Client: The target is dynein light chain from Schistosomatidae: MSFGKAVVKNADMEPVMQEDAVQIAAVAREKYEVDKDIATYIKQHFDRKYGRTWHCIVGKQYGSDVSHEERSFIYFFLGDRAILLYKSG

The starting nanobody, numbered sequentially like the target, is: EVQLVESGGGVVQPGGSLRLSCAASGFTIRLHGFSWVRQAPGKGPEWVSFIIDDGSPTRYADSVKGRFTISRDNSKNTLYLQMNSLRPEDTALYYCAKPVLKNNIVEWQLSSQGTLVTVSS

In silico complex, binder last:
Amino acid sequence: MSFGKAVVKNADMEPVMQEDAVQIAAVAREKYEVDKDIATYIKQHFDRKYGRTWHCIVGKQYGSDVSHEERSFIYFFLGDRAILLYKSG
Amino acid sequence: EVQLVESGGGVVQPGGSLRLSCAASGFTIRLHGFSWVRQAPGKGPEWVSFIIDDGSPTRYADSVKGRFTISRDNSKNTLYLQMNSLRPEDTALYYCAKPVLKNNIVEWQLSSQGTLVTVSS
Repeated sequence: MSFGKAVVKNADMEPVMQEDAVQIAAVAREKYEVDKDIATYIKQHFDRKYGRTWHCIVGKQYGSDVSHEERSFIYFFLGDRAILLYKSG
Repeated sequence: EVQLVESGGGVVQPGGSLRLSCAASGFTIRLHGFSWVRQAPGKGPEWVSFIIDDGSPTRYADSVKGRFTISRDNSKNTLYLQMNSLRPEDTALYYCAKPVLKNNIVEWQLSSQGTLVTVSS
């Protein structure tokens, strides 16, 4: 990879989970080019590992406002993509 | 002190096999995701494989899928990369790596030395 840094803009999440989110996002970006497929891959990993239900948004530029469960929210940049991942429901 | 030390590189002919090891100290590998990363001469680092945690599915770059297998042995606190059907384009310095969160930045912390794999006839 270009191992660009992942910049965590906002998080309510344990550090090891934040590292996991970045790691799986990097895998997803190596595997897929379409943002929806990247988001699906990340969300499915988190659903399997941490229980349902996670939501993931991937894009270059967007606003968001979501409600999330405690310790289950991260918003970070990986390269030119902003990635929002959170658990709600 | 957290350390990752890799070994097992060497010179092999195309079609050959090698097994790389990455020994961890100062932390339990069971709690973390890890990757193997390689850097061919004149190229940037390339992700080879992930093992995310105990019991999670492994992942591979398309260029190595079906040929390489990442694994872990928690009793030895060690990660492995089994490399089969090696090709000249697999020639690279191989590192093990973990993500590290510091000051709201997650960076991939590579081991410092790397282990060299050379595939040539």

Consultant: All structures and effects on binding here are computed predictions, not measurements.

Client: Does isoleucine in place of Pro99, with isoleucine in place of Val106, give the starting binder better affinity?

Consultant: No, poorer predicted affinity. Originally, Pro99 rests against the target's helical Glu19 and Gln23, while Val106 touches target Val22 and pairs backbones with target Ala6. The candidate has no reliable pose. Larger side chains may crowd these sites, but neither mutation can be blamed alone. The start remains the reference, the best design so far.

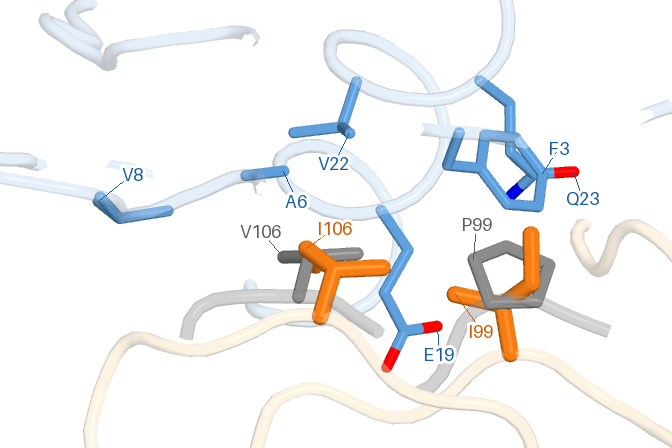
Isoleucines in place of Pro99 and Val106, with old side chains gray, new ones orange, and target residues, including Ala6, Glu19, Val22 and Gln23, blue. Only one of the repeated predictions is pictured each time, with dashes for its possible hydrogen bonds; the text counts only contacts that most of the models share.

Client: How does binding shift, if at all, with arginine in place of Leu101?

Consultant: It shifts downward in the prediction. Leucine lies against target Pro15, Gln18 and Glu19. Arginine keeps the backbone hydrogen bond to Glu19, adds a hydrogen bond to Gln18 and reaches target Val8, but stops packing against Pro15 and Glu19. Leucine's nonpolar fit along the helix seems worth more than the extra bond.

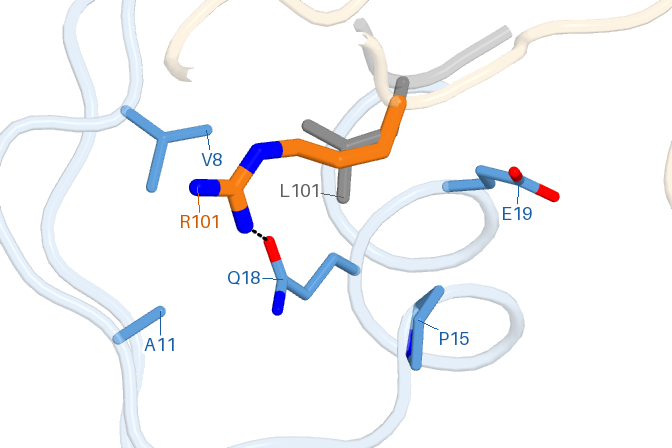
Arginine in place of Leu101, near target Val8, Pro15, Gln18 and Glu19.

Client: Is leucine in place of Asn104 bad news for binding?

Consultant: No, the predicted news is neutral. Both residues hydrogen-bond to target Val8 backbone to backbone, which probably explains why the side chain matters little. The reference keeps asparagine.

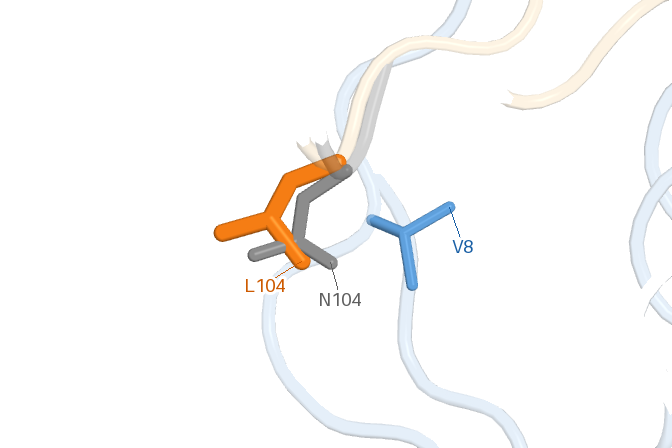
Leucine in place of Asn104, beside target Val8.

Client: Does lysine in place of Gly33 improve affinity over the reference?

Consultant: No, computed affinity is poorer. Glycine only grazes target Gln23. Lysine presses against it and forms a salt bridge with target Asp20, but also approaches the target's positive Lys49, and binder Phe50 loses its contact with Gln23. Crowding and repulsion may outweigh the salt bridge.

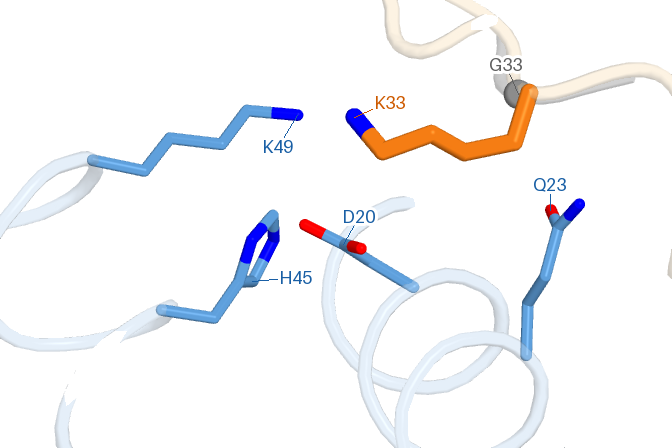
Lysine in place of Gly33, among target Asp20, Gln23 and Lys49.

Client: Which way does binding move with valine in place of Pro99?

Consultant: It isn't predicted to move appreciably. Valine covers target Glu19 and Gln23 as proline does, so a compact nonpolar residue appears sufficient. New contacts elsewhere, including a hydrogen bond from binder His32 to Glu19, bring no clear benefit, and proline stays.

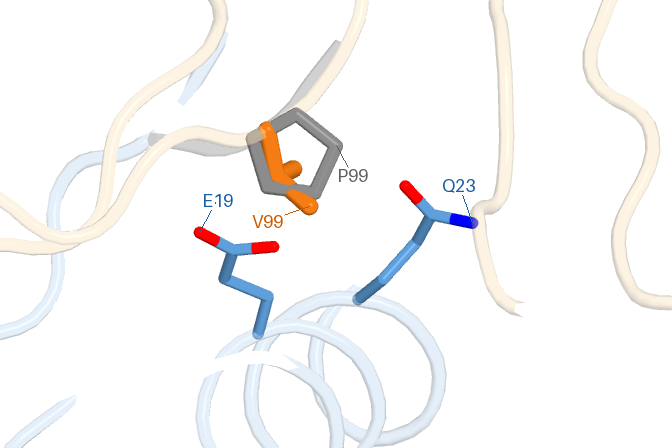
Valine in place of Pro99, with target Glu19 and Gln23.

Client: Frankly, is glycine in place of Trp108 bad news?

Consultant: Yes, modelled binding suffers. Tryptophan's broad ring system lies against target Phe3 and Gln23, and glycine has no side chain to cover that surface. No dependable pose emerges for this candidate, suggesting that the ring helps seat the binder.

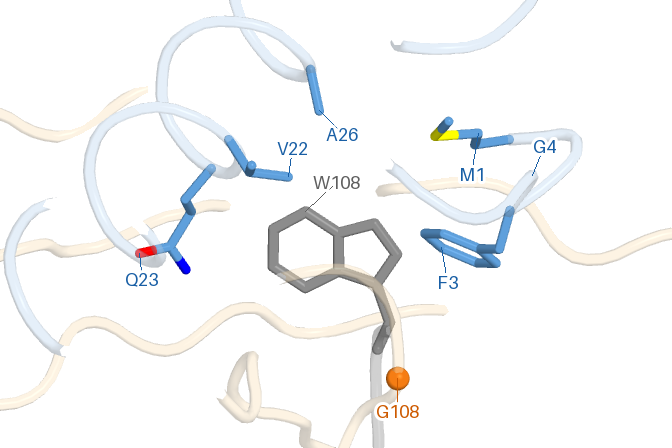
Glycine in place of Trp108, overlaid on the earlier design's pose, near target Phe3 and Gln23.

Client: Does tyrosine in place of Ile52 give better affinity?

Consultant: Yes, better predicted affinity. Isoleucine hardly reaches target Asp20, Ile24, His45 and Lys49. Tyrosine settles against Ile24 and His45 and hydrogen-bonds to Asp20 and His45. A ring tipped with a hydroxyl seems to suit this partly nonpolar, partly polar patch, even though binder Trp108 loses contact with target Gln23. This candidate becomes the reference.

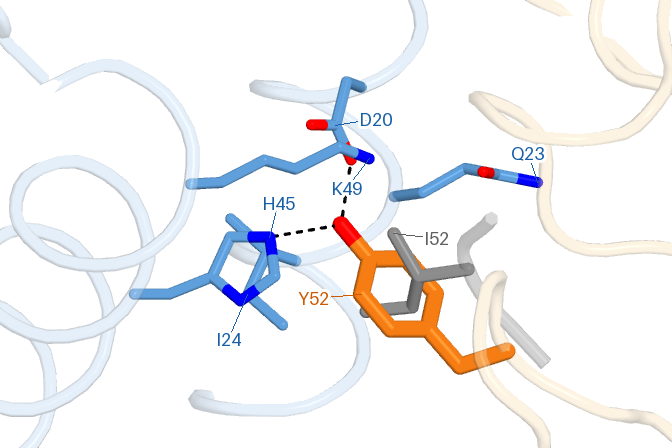
Tyrosine in place of Ile52, among target Asp20, Ile24, His45 and Lys49.

Client: Can you tell me how binding shifts with histidine in place of Asn104?

Consultant: Computed binding stays about level. The backbone pairing with target Val8 survives, while the packing that asparagine makes against it in this reference is lost at no evident cost. Again the backbone seems to do the work, and Asn104 stays.

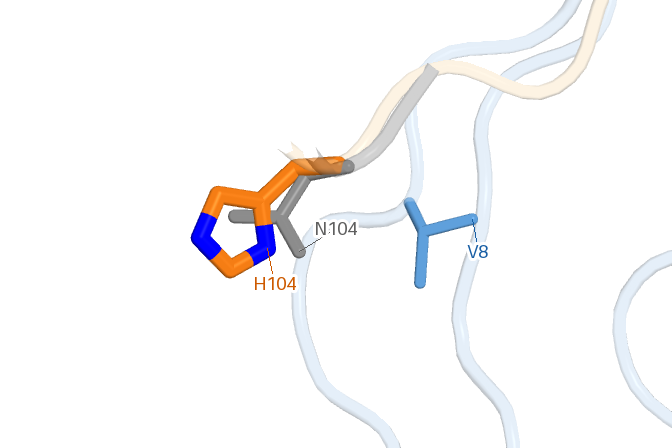
Histidine in place of Asn104, beside target Val8.

Client: Is glycine in place of Phe50, together with lysine in place of Arg59, bad news?

Consultant: Yes, binding is expected to suffer. In the reference, Phe50 meets the target's nonpolar Phe3 and Val27, and Arg59 forms a salt bridge with target Glu30. Glycine makes no lasting contact, and lysine only brushes Glu30. Binder Tyr52 also loses both hydrogen bonds. Either mutation, or both, could be responsible.

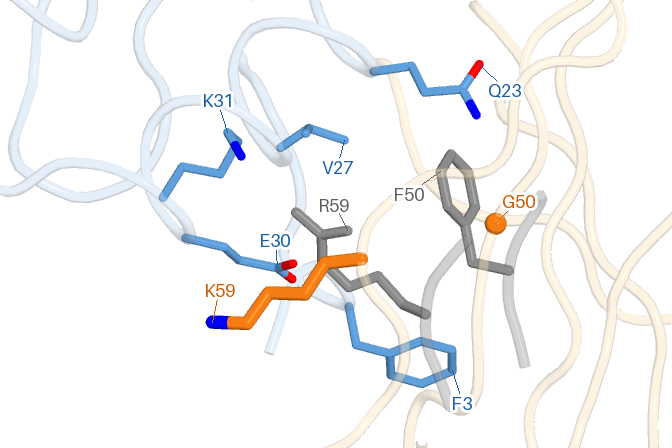
Glycine in place of Phe50 and lysine in place of Arg59, near target Phe3, Val27 and Glu30.

Client: Does arginine in place of Tyr52 beat the reference on affinity?

Consultant: No, modelled affinity is poorer. Arginine still touches target His45, but gives up the hydrogen bonds to it and to target Asp20, along with the packing against target Ile24. It also brings positive charge near target Arg48, which probably adds to the cost.

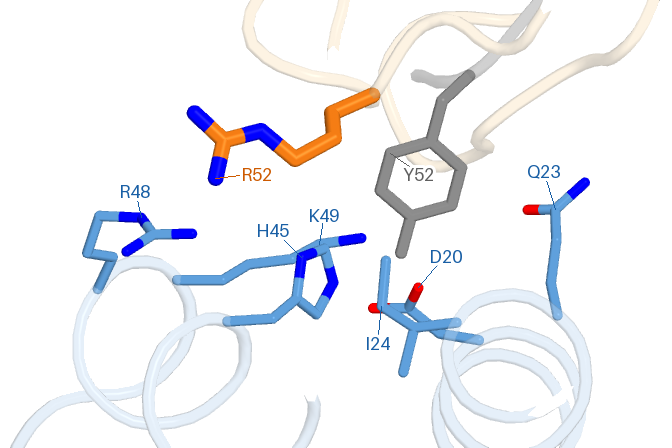
Arginine in place of Tyr52, among target Asp20, Ile24, His45 and Arg48.

Client: What happens to binding with isoleucine in place of Pro57?

Consultant: It shifts sharply upward in the prediction. Proline merely skims target Val27 and Tyr41, whereas isoleucine makes a firm nonpolar contact with Val27. Binder Tyr52 also gains packing against target Asp20 and a hydrogen bond to target Lys49. Although some contacts elsewhere lapse, the gain may reflect better seating of this whole region. This is the new reference, carrying Tyr52 and Ile57.

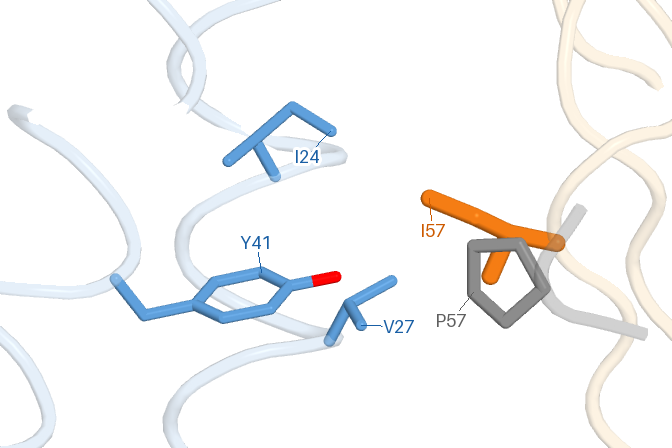
Isoleucine in place of Pro57, near target Ile24, Val27 and Tyr41.

Client: Is it bad news to combine arginine in place of Tyr52 with leucine in place of Asn104?

Consultant: Yes, predicted binding suffers badly. Arginine forms a salt bridge with target Asp20, but loses tyrosine's hydrogen bonds to target His45 and Lys49 and sits near that lysine's like charge. Leucine preserves the backbone bond to target Val8. The earlier single mutations make arginine the likelier cause.

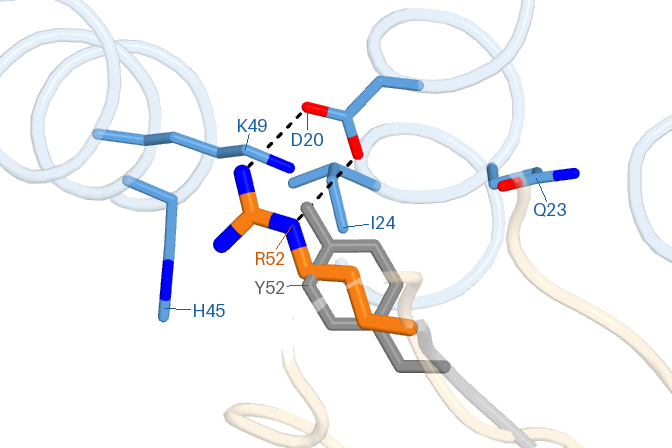
Arginine in place of Tyr52, among target Asp20, Ile24, His45 and Lys49.

Client: Is affinity better with valine in place of Phe50?

Consultant: No, computed affinity is far poorer. Phenylalanine here spans target Phe3 and Gln23, while valine holds no stable contact. Binder Tyr52 also loses its hydrogen bonds to target His45 and Lys49. Being nonpolar is apparently not enough, and the position seems to need a ring's reach.

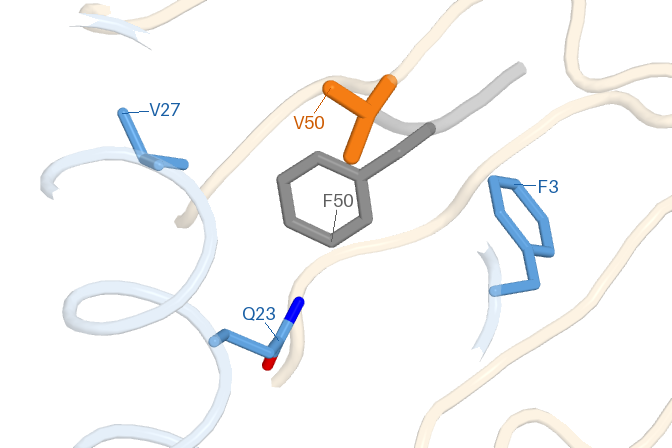
Valine in place of Phe50, near target Phe3, Gln23 and Val27.

Client: How does binding shift with aspartate in place of Arg59 and tyrosine in place of Asn104?

Consultant: It shifts steeply downward, as modelled. Aspartate trades arginine's salt bridge with target Glu30 for one with target Lys31, plus a hydrogen bond to target Tyr41. Tyr104 keeps the backbone pairing and touches target Val7. Those contacts don't explain the drop. Losses elsewhere might, since binder Phe50 leaves target Phe3 and binder Tyr52 loses its bond to target Asp20. Position 104's earlier tolerance points toward aspartate, but neither mutation is isolated.

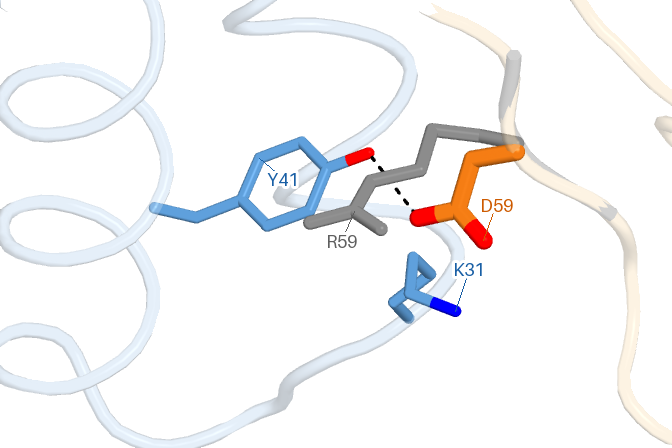
Aspartate in place of Arg59, with the old binder overlaid on the new pose, near target Lys31 and Tyr41.

Client: Does threonine in place of Ile105 spell trouble for binding?

Consultant: No, the prediction is neutral. Isoleucine only grazes target Ala6, and threonine only grazes target Ala6 and Val7, so there seems little to lose. Binder Glu107's salt bridge with target Lys5 disappears without a clear penalty. The reference is unchanged.

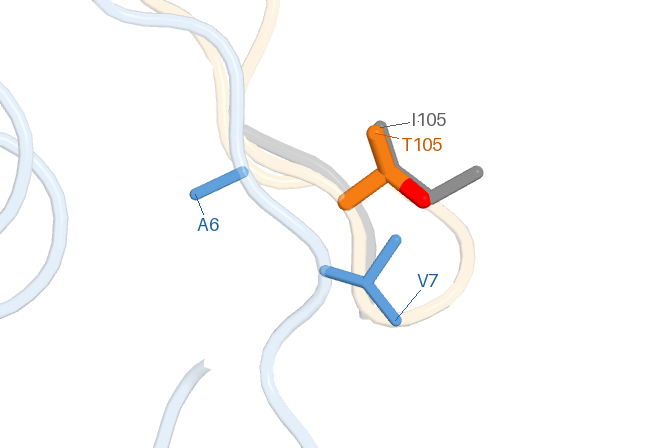
Threonine in place of Ile105, beside target Ala6 and Val7.

Client: Does tyrosine in place of Phe50, with glycine in place of Asn104, give better affinity?

Consultant: No, about equal predicted affinity. Tyrosine stays against target Gln23, adds a hydrogen bond to it, and touches target Met1 instead of Phe3. Even glycine maintains the backbone pairing with target Val8. This fits a need for a ring at 50 and mainly backbone at 104, though the two effects could offset each other. Neither is carried forward.

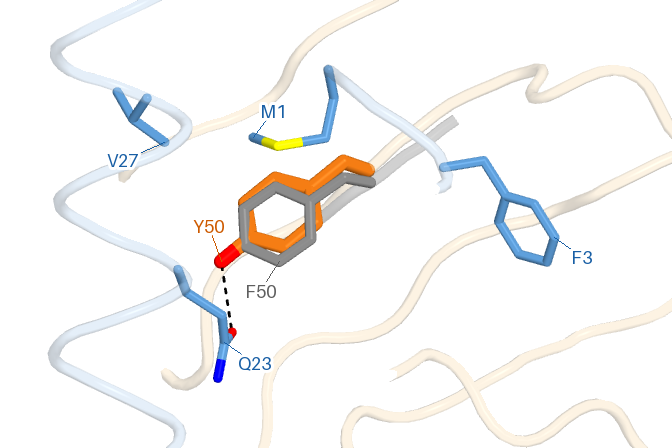
Tyrosine in place of Phe50, near target Met1, Phe3 and Gln23.

Client: How does binding shift, if at all, with methionine in place of Phe34 and aspartate in place of Glu107?

Consultant: Predicted binding shifts upward. Neither residue at 34 keeps contact with the target, and both acids at 107 lie against target Lys5 and form a salt bridge with it. The contacts don't explain the gain, and neither mutation can be credited alone. Both enter the reference.

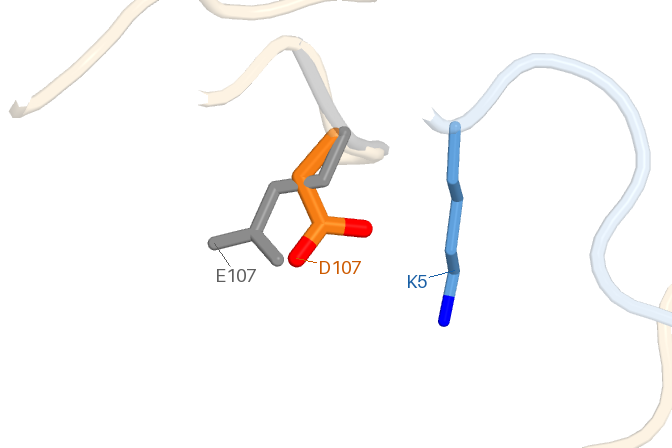
Aspartate in place of Glu107, beside target Lys5.

Client: Plainly, is leucine in place of Gly33 bad news?

Consultant: Yes, computed binding suffers greatly. Glycine's backbone hydrogen-bonds to target Gln23 in this reference, and leucine replaces that bond with simple packing. Since both lysine and leucine do worse here, bulk itself is probably the difficulty.

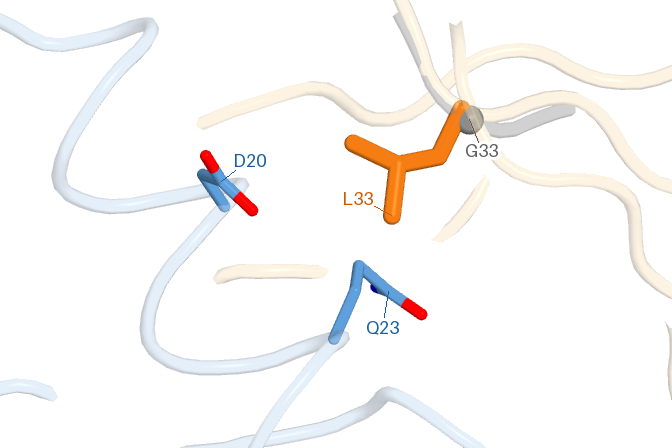
Leucine in place of Gly33, near target Asp20 and Gln23.

Client: Which candidate ranks best overall?

Consultant: The one carrying Met34, Tyr52, Ile57 and Asp107. It is predicted to bind far better than the start, with a confidently modelled interface: EVQLVESGGGVVQPGGSLRLSCAASGFTIRLHGMSWVRQAPGKGPEWVSFIYDDGSITRYADSVKGRFTISRDNSKNTLYLQMNSLRPEDTALYYCAKPVLKNNIVDWQLSSQGTLVTVSS

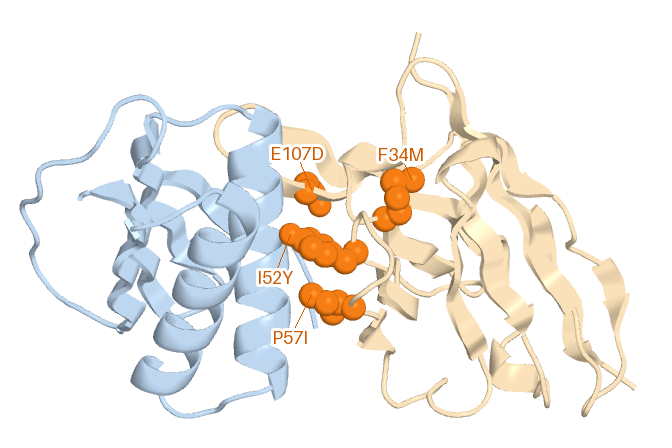
The whole final complex, with the target pale blue, the binder pale orange and side chains that differ from the start as orange spheres.

Client: What does this target want from a binder?

Consultant: Against the target's helices, the predictions favor tyrosine at binder position 52, combining packing with hydrogen bonds to target Asp20, His45 and Lys49, and isoleucine at 57 against target Val27. They favor leucine at 101, a compact residue at 99 and glycine at 33. Near target Phe3, they favor aromatic rings at binder positions 50 and 108.

Along the target's strand, binder positions 104 and 106 pair backbones with target Val8 and Ala6, and the side chains at 104 and 105 have some latitude. Binder Asp53, Arg59 and Asp107 complement target Lys49, Glu30 and Lys5, respectively, though no candidate isolates their value, and Asp107 is favored only as a pair with Met34.

The predictions argue against bulk at binder position 33, small residues at 50 or 108, and arginine at 52 or 101. They favor keeping a close fit over adding a salt bridge or hydrogen bond that disturbs it.